The target is a glutathione binding-like protein from Hyphomicrobiales: MQPEGSTGRYRQQSWLNFIASELHKMYSPWLFHPEYGTQAQDVARQKIAERLGVVESHLAKSGPYLAGERFSAADAYLFTIVGWSAFTKVDLTAFPQLRAFMDRVGARPNVRAAMQAEGMKIAA

The starting binder is a nanobody: QVQLVESGGGVVQTGDSLMLSCTVSGHTFGIFWSGWFRQTPRKQREFVAAISRYGSVTIYGNSVKGRFTVSRDNAKNMVYLRMNSLKPEDTAVYFCAVGVMYSDYIPDPDEYNYWGQGTQVTVSS

The two are predicted to dock like this:
């Protein structure tokens, strides 16, 4: 990870903390465990949508990545967590900047290599 | 295993519009490009349009640019092709296809791993 000086490293860490506490913990314990019931899952999806709105607004004002012009670990983490939306029925229609971010990160060579390896495993 | 089913084909008149739909089901993890191709008898399969996983990038073949629009609805696992200002030259079997890997060579059919059976579009003079 290449920091952009002390300010860039601080911004990256802030986003890592946000993703871990506000998104990952809302996806994982609720949406992957149907034993918690549909009402709890619906609330989790609503809370996820609120947090994705924060990400959306940020990406609309700043870009192309969370901490600025350079790709960082925060972007990889966001990409991984938001990628779970397909499995967890989280609707991304309202978030065009986030969707552009997902396509942008997915097109990066190192991310493409990881997706290719996972795709070959799933296709076999 | 990914399954693709096209629908919406038919017979229309020159100048008409038509919308094709593609339902994508199965193990869709890792799919990046969804595309439309078309084929007439005795010709190679022609690239028509493609759209990225999250819809932010669209690519069109030169013969359809400005007339056709590709779109998607990920909540319904649907990919669409709206065809406006249809010409007899647009008569073909239209195929939906998906690639499980990102590629810079999006018009190349060899970059697509799964294909539908096709739907016929016929444009009368």
């Amino acid at each position: 990870m290449q920091p952009e000086g002390s300010t860039g490293r601080y911004r990256q860490q802030s986003w890592l903390n946000f993703i871990a506490s506000e998104l990952h913990k809302m996806y994982s314990p609720w949406l992957f465990h149907p034993e918690y019931g549909t009402q709890a899952q619906d609330v989790a999806r609503q809370k996820i949508a609120e947090r994705l709105g924060v990400v959306e607004s940020h990406l609309a004002k700043s870009g192309p990545y969370l901490a600025g012009e350079r790709f960082s670990a925060a972007d990889a983490y966001l990409f991984t967590i938001v990628g779970w939306s397909a499995f967890t029925k989280v609707d991304l229609t309202a978030f065009p900047q986030l969707r552009a971010f997902m396509d942008r990160v997915g097109a990066r060579p190192n991310v493409r290599a990881a997706m290719q390896a996972e795709g070959m495993k799933i296709a076999a | 295993q990914v399954q693709l089913v096209e629908s919406g084909g038919g017979v229309v008149q020159t100048g008409d519009s038509l919308m094709l739909s593609c339902t994508v089901s199965g193990h869709t993890f890792g799919i990046f490009w969804s595309g439309w191709f078309r084929q007439t008898p005795r010709k190679q399969r022609e690239f028509v349009a493609a759209i990225s996983r999250y819809g932010s990038v669209t690519i069109y073949g030169n013969s359809v640019k400005g007339r056709f629009t590709v779109s998607r609805d990920n909540a319904k696992n649907m990919v669409y092709l709206r065809m406006n200002s249809l010409k007899p030259e647009d008569t073909a079997v239209y195929f939906c296809a998906v690639g499980v890997m990102y590629s810079d060579y999006i018009p190349d059919p060899d970059e697509y791993n799964y294909w539908g059976q096709g739907t016929q579009v016929t444009v009368s003079s």

The site is mostly helical. The binder's CDR2 loop gathers around target Asp103, CDR1 reaches target Phe87 and Gly106, and CDR3 lies against target Arg112. Residues are numbered sequentially along each chain, without an antibody numbering scheme. All structures and binding effects here come from computation, with nothing measured. Each candidate is made from the best design so far, called the reference.

## Positions 52 and 56

What happens on changing serine 52 to aspartate and serine 56 to glycine? The candidate scores below the reference. Both serines hydrogen-bond to target Asp103, and the mutant has no reliable pose. Losing the hydroxyls or placing one acid beside another could be responsible.

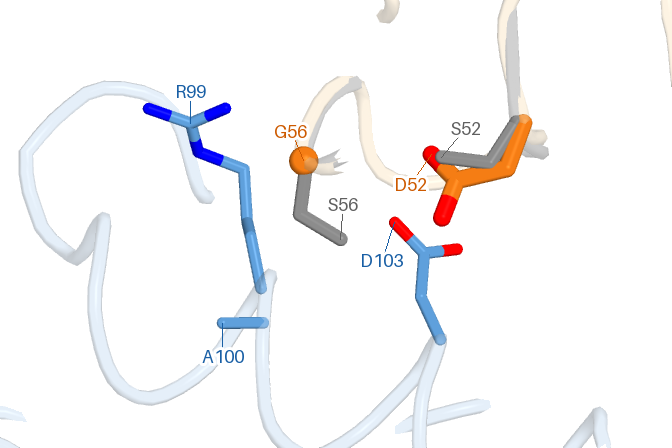
Serine 52 to aspartate and serine 56 to glycine, overlaid on the reference pose near target Asp103, with old side chains gray, new ones orange and target residues blue. These views use one predicted model apiece and draw its polar contacts as dashes; a bond that most other predictions lack is treated as absent in the text.

## Arginine at 54

How does tyrosine 54 to arginine fare? It is predicted to bind more weakly. Tyr54 rests against target Leu92, Arg99, Met102 and Asp103, whereas the mutant cannot be placed with confidence. A positive charge probably suits neither the hydrophobic neighbors nor target Arg99.

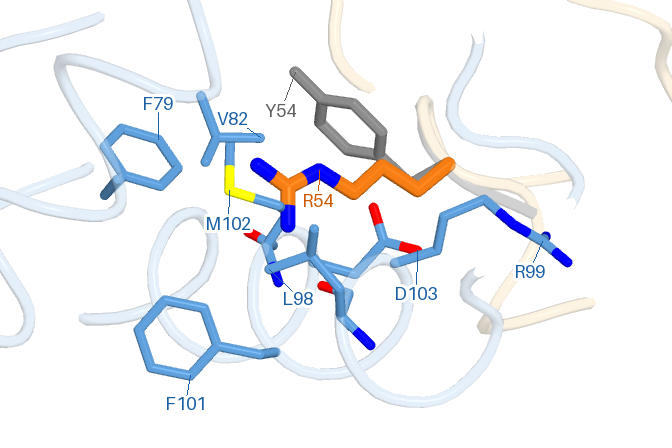
Tyrosine 54 to arginine, overlaid on the reference pose near target Arg99, Met102 and Asp103.

## Isoleucine at 54

What about tyrosine 54 to isoleucine? This also scores below the reference, with no dependable pose. Hydrophobicity alone seems insufficient: a short, branched chain may not cover target Arg99 and Met102 as the ring does.

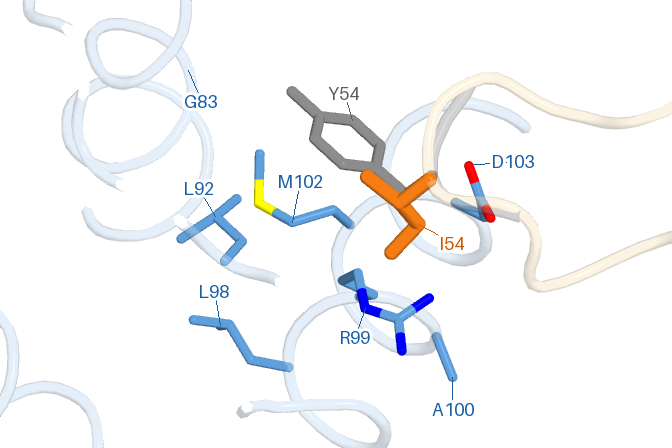
Tyrosine 54 to isoleucine, overlaid on the reference pose near target Leu92, Arg99 and Met102.

## Positions 56 and 102

What comes of serine 56 to tyrosine with tyrosine 102 to proline? The pair is predicted to bind much more tightly and becomes the reference. Tyr56 gives up serine's side-chain hydrogen bond to target Asp103, keeps the backbone one, and adds packing against target Arg99. Pro102 trades packing on target Ala107 and Arg112 for Phe79 and Gly106, and makes a backbone hydrogen bond to Arg112.

The whole binder shifts too. Its Phe32 reaches target Phe79 and its Trp33 meets target Ala107, while its Tyr54 leaves target Leu92. The gain may come from this new seating, and neither mutation can take sole credit.

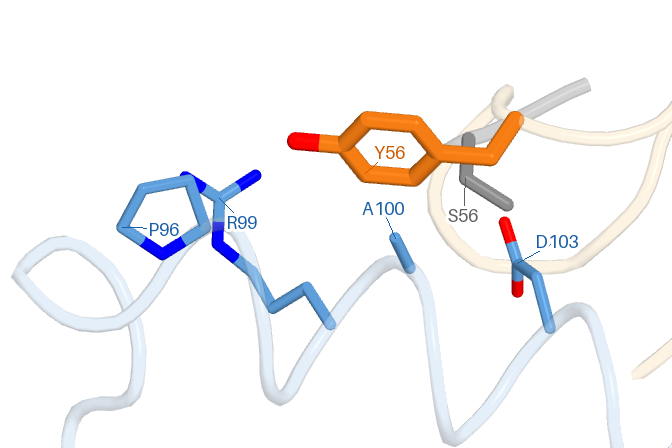
Serine 56 to tyrosine beside target Arg99, Ala100 and Asp103.

## Serine at 29

What does phenylalanine 29 to serine do? It is predicted to stabilize the complex and is carried forward. Phe29 touches target Ala86 and Phe87, while Ser29 touches only Ala86. Lost contact does not explain a gain, though a small polar residue may sit more easily here.

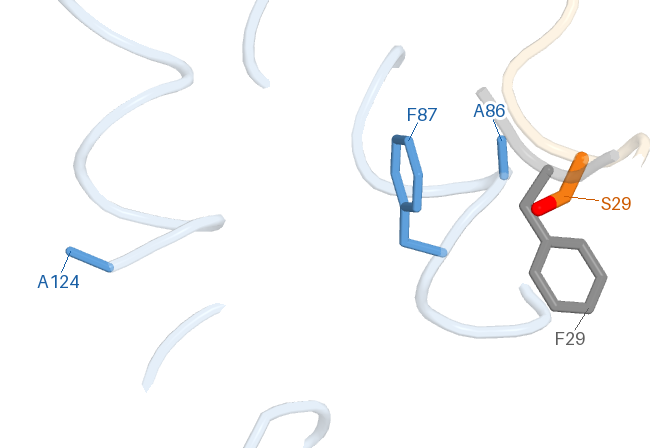
Phenylalanine 29 to serine beside target Ala86 and Phe87.

## Positions 54 and 104

How do tyrosine 54 to aspartate and aspartate 104 to histidine fare together? They score far below the reference, and no trustworthy pose emerges. The first mutation replaces a packed ring with an acid beside target Asp103. The second removes a side chain that hydrogen-bonds to the backbone of target Asn110. Either could be costly.

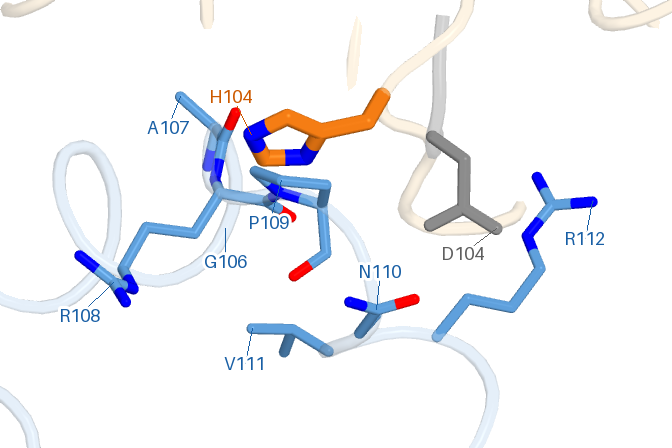
Aspartate 104 to histidine, overlaid on the reference pose near target Asn110 and Arg112.

## Aspartate at 52

What does serine 52 to aspartate do alone? It is predicted to destabilize the complex greatly. Ser52 touches and hydrogen-bonds to target Asp103, and the mutant's placement is uncertain. Repulsion between neighboring carboxylates is the likely cause.

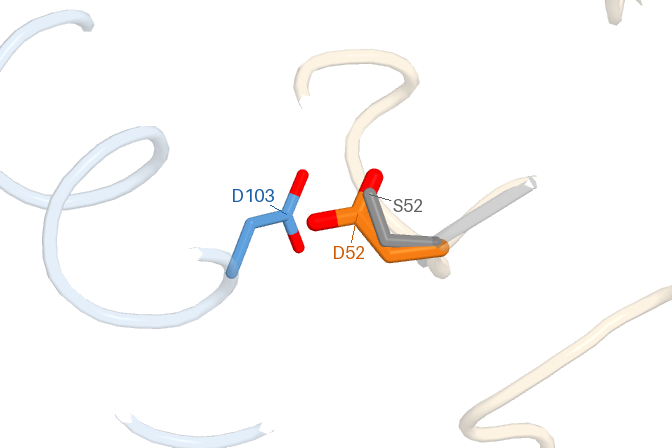
Serine 52 to aspartate, overlaid on the reference pose near target Asp103.

## Positions 56 and 101

What follows from tyrosine 56 to alanine with methionine 101 to histidine? The candidate is predicted to bind much more weakly. Ala56 stays against target Ala100 and Asp103 but no longer reaches Arg99, and His101 only grazes target Arg112, where methionine packs. Both mutations reduce packing on an arginine, which may outweigh a new backbone hydrogen bond from binder Arg53 to target Asp103.

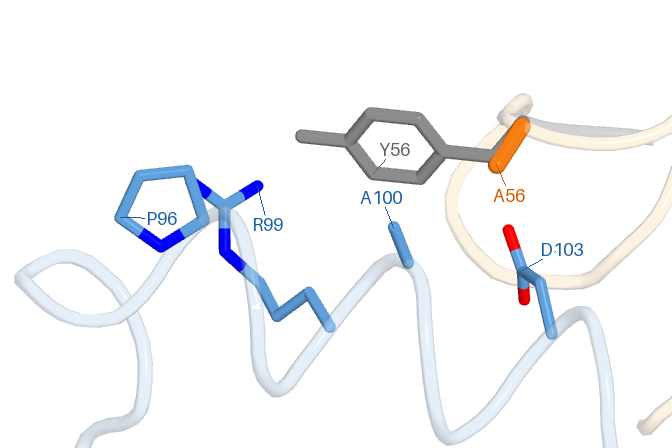
Tyrosine 56 to alanine beside target Arg99, Ala100 and Asp103.

## Positions 33 and 102

Where do tryptophan 33 to tyrosine and proline 102 to tyrosine land? They score below the reference. Tyr33 loses tryptophan's contact with target Ala107. Tyr102 keeps target Phe79 and adds packing on Val111, Arg112 and Met115, while binder Asp104 gains a salt bridge to target Arg112. Losing the tryptophan or proline's rigidity may cost more than these additions return.

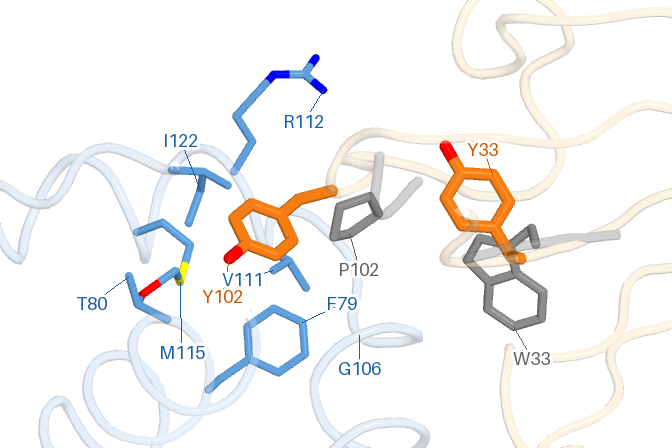
Tryptophan 33 to tyrosine and proline 102 to tyrosine, with target Phe79, Val111, Arg112 and Met115.

## Positions 29 and 32

What is the effect of serine 29 to isoleucine with phenylalanine 32 to histidine? The pair is predicted to destabilize the complex. Ile29 adds contact with target Phe87, while His32 keeps target Phe79 but loses Gly106. Renewed bulk at 29 or a more polar ring at 32 could account for the drop.

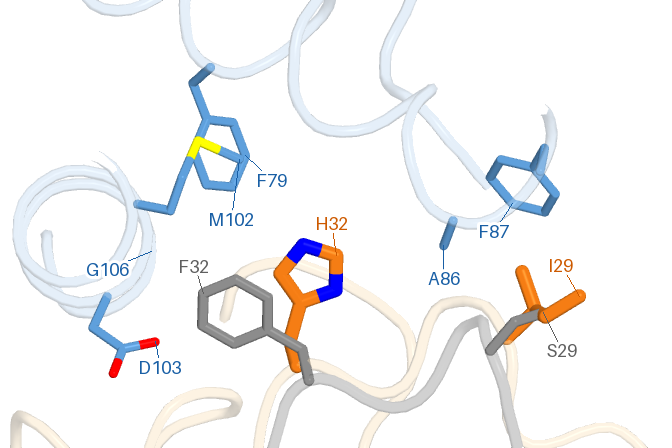
Serine 29 to isoleucine and phenylalanine 32 to histidine, with target Phe79, Ala86, Phe87 and Gly106.

## Positions 101 and 102

How does methionine 101 to phenylalanine combine with proline 102 to tyrosine? The candidate scores about level with the reference, which stays in place. Phe101 scarcely reaches target Arg112. Tyr102 adds target Gly106 and Val111 but lacks proline's backbone hydrogen bond to Arg112, and CDR1 loses contacts with target Ala86 and Phe79. Gains and losses may cancel.

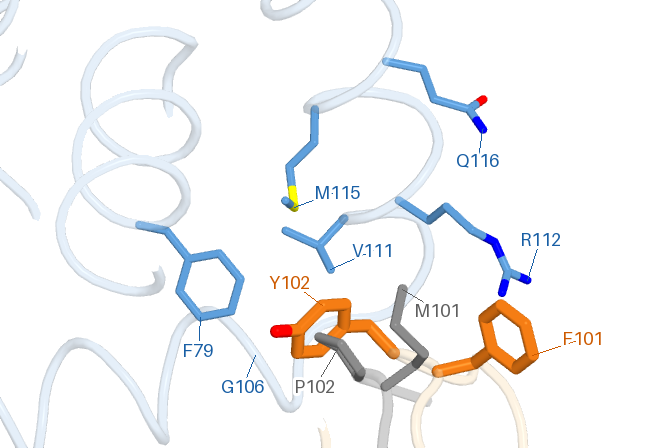
Methionine 101 to phenylalanine and proline 102 to tyrosine, with target Phe79, Val111 and Arg112.

## Positions 54 and 102

What happens with tyrosine 54 to glutamate and proline 102 to glutamate? The candidate is predicted to bind far more weakly and has no convincing pose. In the reference, these residues cover target Met102 and Phe79 respectively, nonpolar surfaces that probably accept charge poorly. Glu54 would also lie near target Asp103.

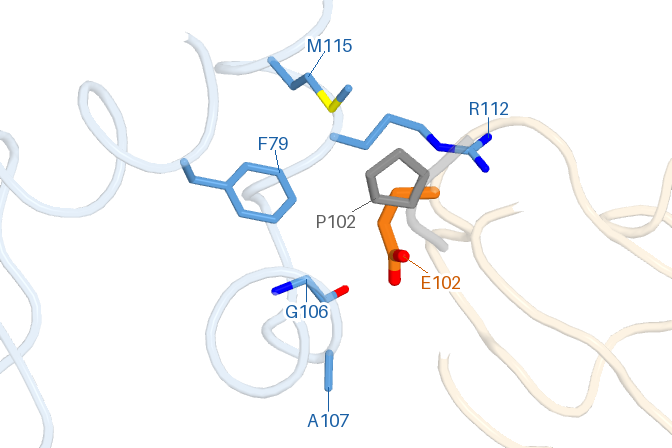
Proline 102 to glutamate, overlaid on the reference pose near target Phe79, Arg112 and Met115.

## Positions 32 and 52

What about phenylalanine 32 to isoleucine with serine 52 to alanine? This candidate scores above the reference and replaces it. Ile32 keeps the contacts with target Phe79 and Gly106, and Ala52 rests on target Asp103 without serine's hydrogen bond.

New hydrogen bonds appear elsewhere: binder Ser29 to the backbone of target Ala86, the backbone of binder Arg53 to target Asp103, and binder Tyr56 to target Arg99. The smaller side chains may let the loops settle better, though their effects cannot be separated.

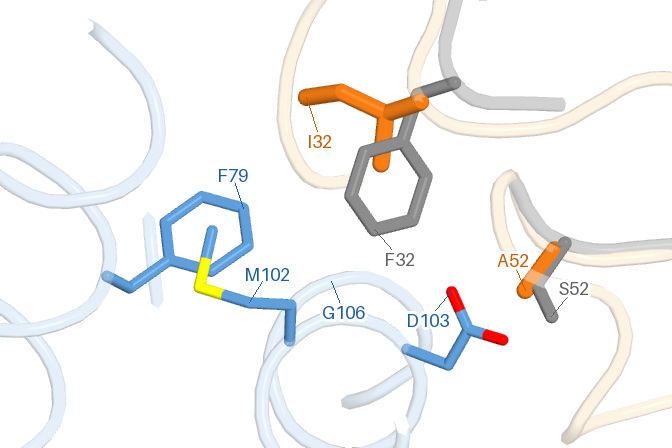
Phenylalanine 32 to isoleucine and serine 52 to alanine, with target Phe79, Asp103 and Gly106.

## Positions 56 and 101 again

How do tyrosine 56 to glutamate and methionine 101 to phenylalanine fare? They are predicted to destabilize the complex severely, leaving its pose unresolved. Glutamate could in principle pair with target Arg99, but it removes the ring lying there and brings negative charge toward target Asp103. Losing methionine's packing on target Arg112 may add to the cost.

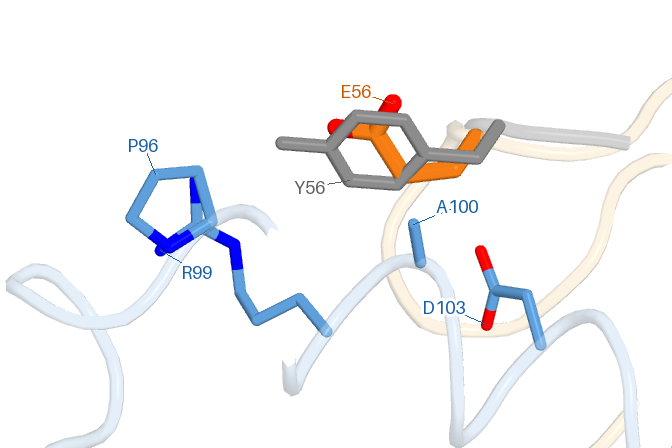
Tyrosine 56 to glutamate, overlaid on the reference pose near target Arg99 and Asp103.

## Phenylalanine at 101

What does methionine 101 to phenylalanine do by itself? It scores below the reference. Methionine lies against target Arg112, which the ring only brushes, perhaps because it is less flexible. The milder drop here suggests that Glu56 does additional harm in the previous candidate.

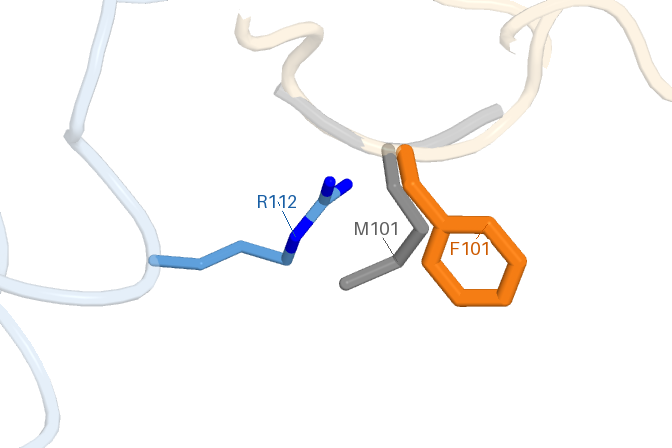
Methionine 101 to phenylalanine beside target Arg112.

## What the target wants

The best design carries Ser29, Ile32, Ala52, Tyr56 and Pro102. It scores far above the start, and its predicted interface is moderately confident.

Its sequence is: QVQLVESGGGVVQTGDSLMLSCTVSGHTSGIIWSGWFRQTPRKQREFVAAIARYGYVTIYGNSVKGRFTVSRDNAKNMVYLRMNSLKPEDTAVYFCAVGVMPSDYIPDPDEYNYWGQGTQVTVSS

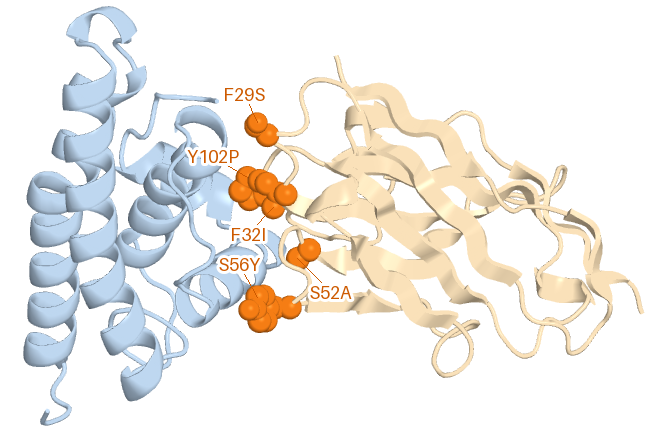
The final complex, with the target pale blue, the binder pale orange and side chains that differ from the start as orange spheres.

The predictions favor a CDR2 whose backbone, from residues 53 to 56, hydrogen-bonds to target Asp103. They favor a small, neutral residue at binder position 52, and tyrosines at 54 and 56 to cover the target helix around Arg99. Every candidate with an acid at one of these three positions scores lower, as do those with arginine or isoleucine at 54.

Around that core, they favor a small polar residue at binder position 29, a nonpolar one at 32 facing target Phe79, and flexible methionine at 101 against target Arg112. Proline at binder position 102 also faces target Phe79, though its support, like that for Ile32 and Ala52, comes only from paired mutations. Adding bulk just to gain contacts brings no reliable predicted benefit.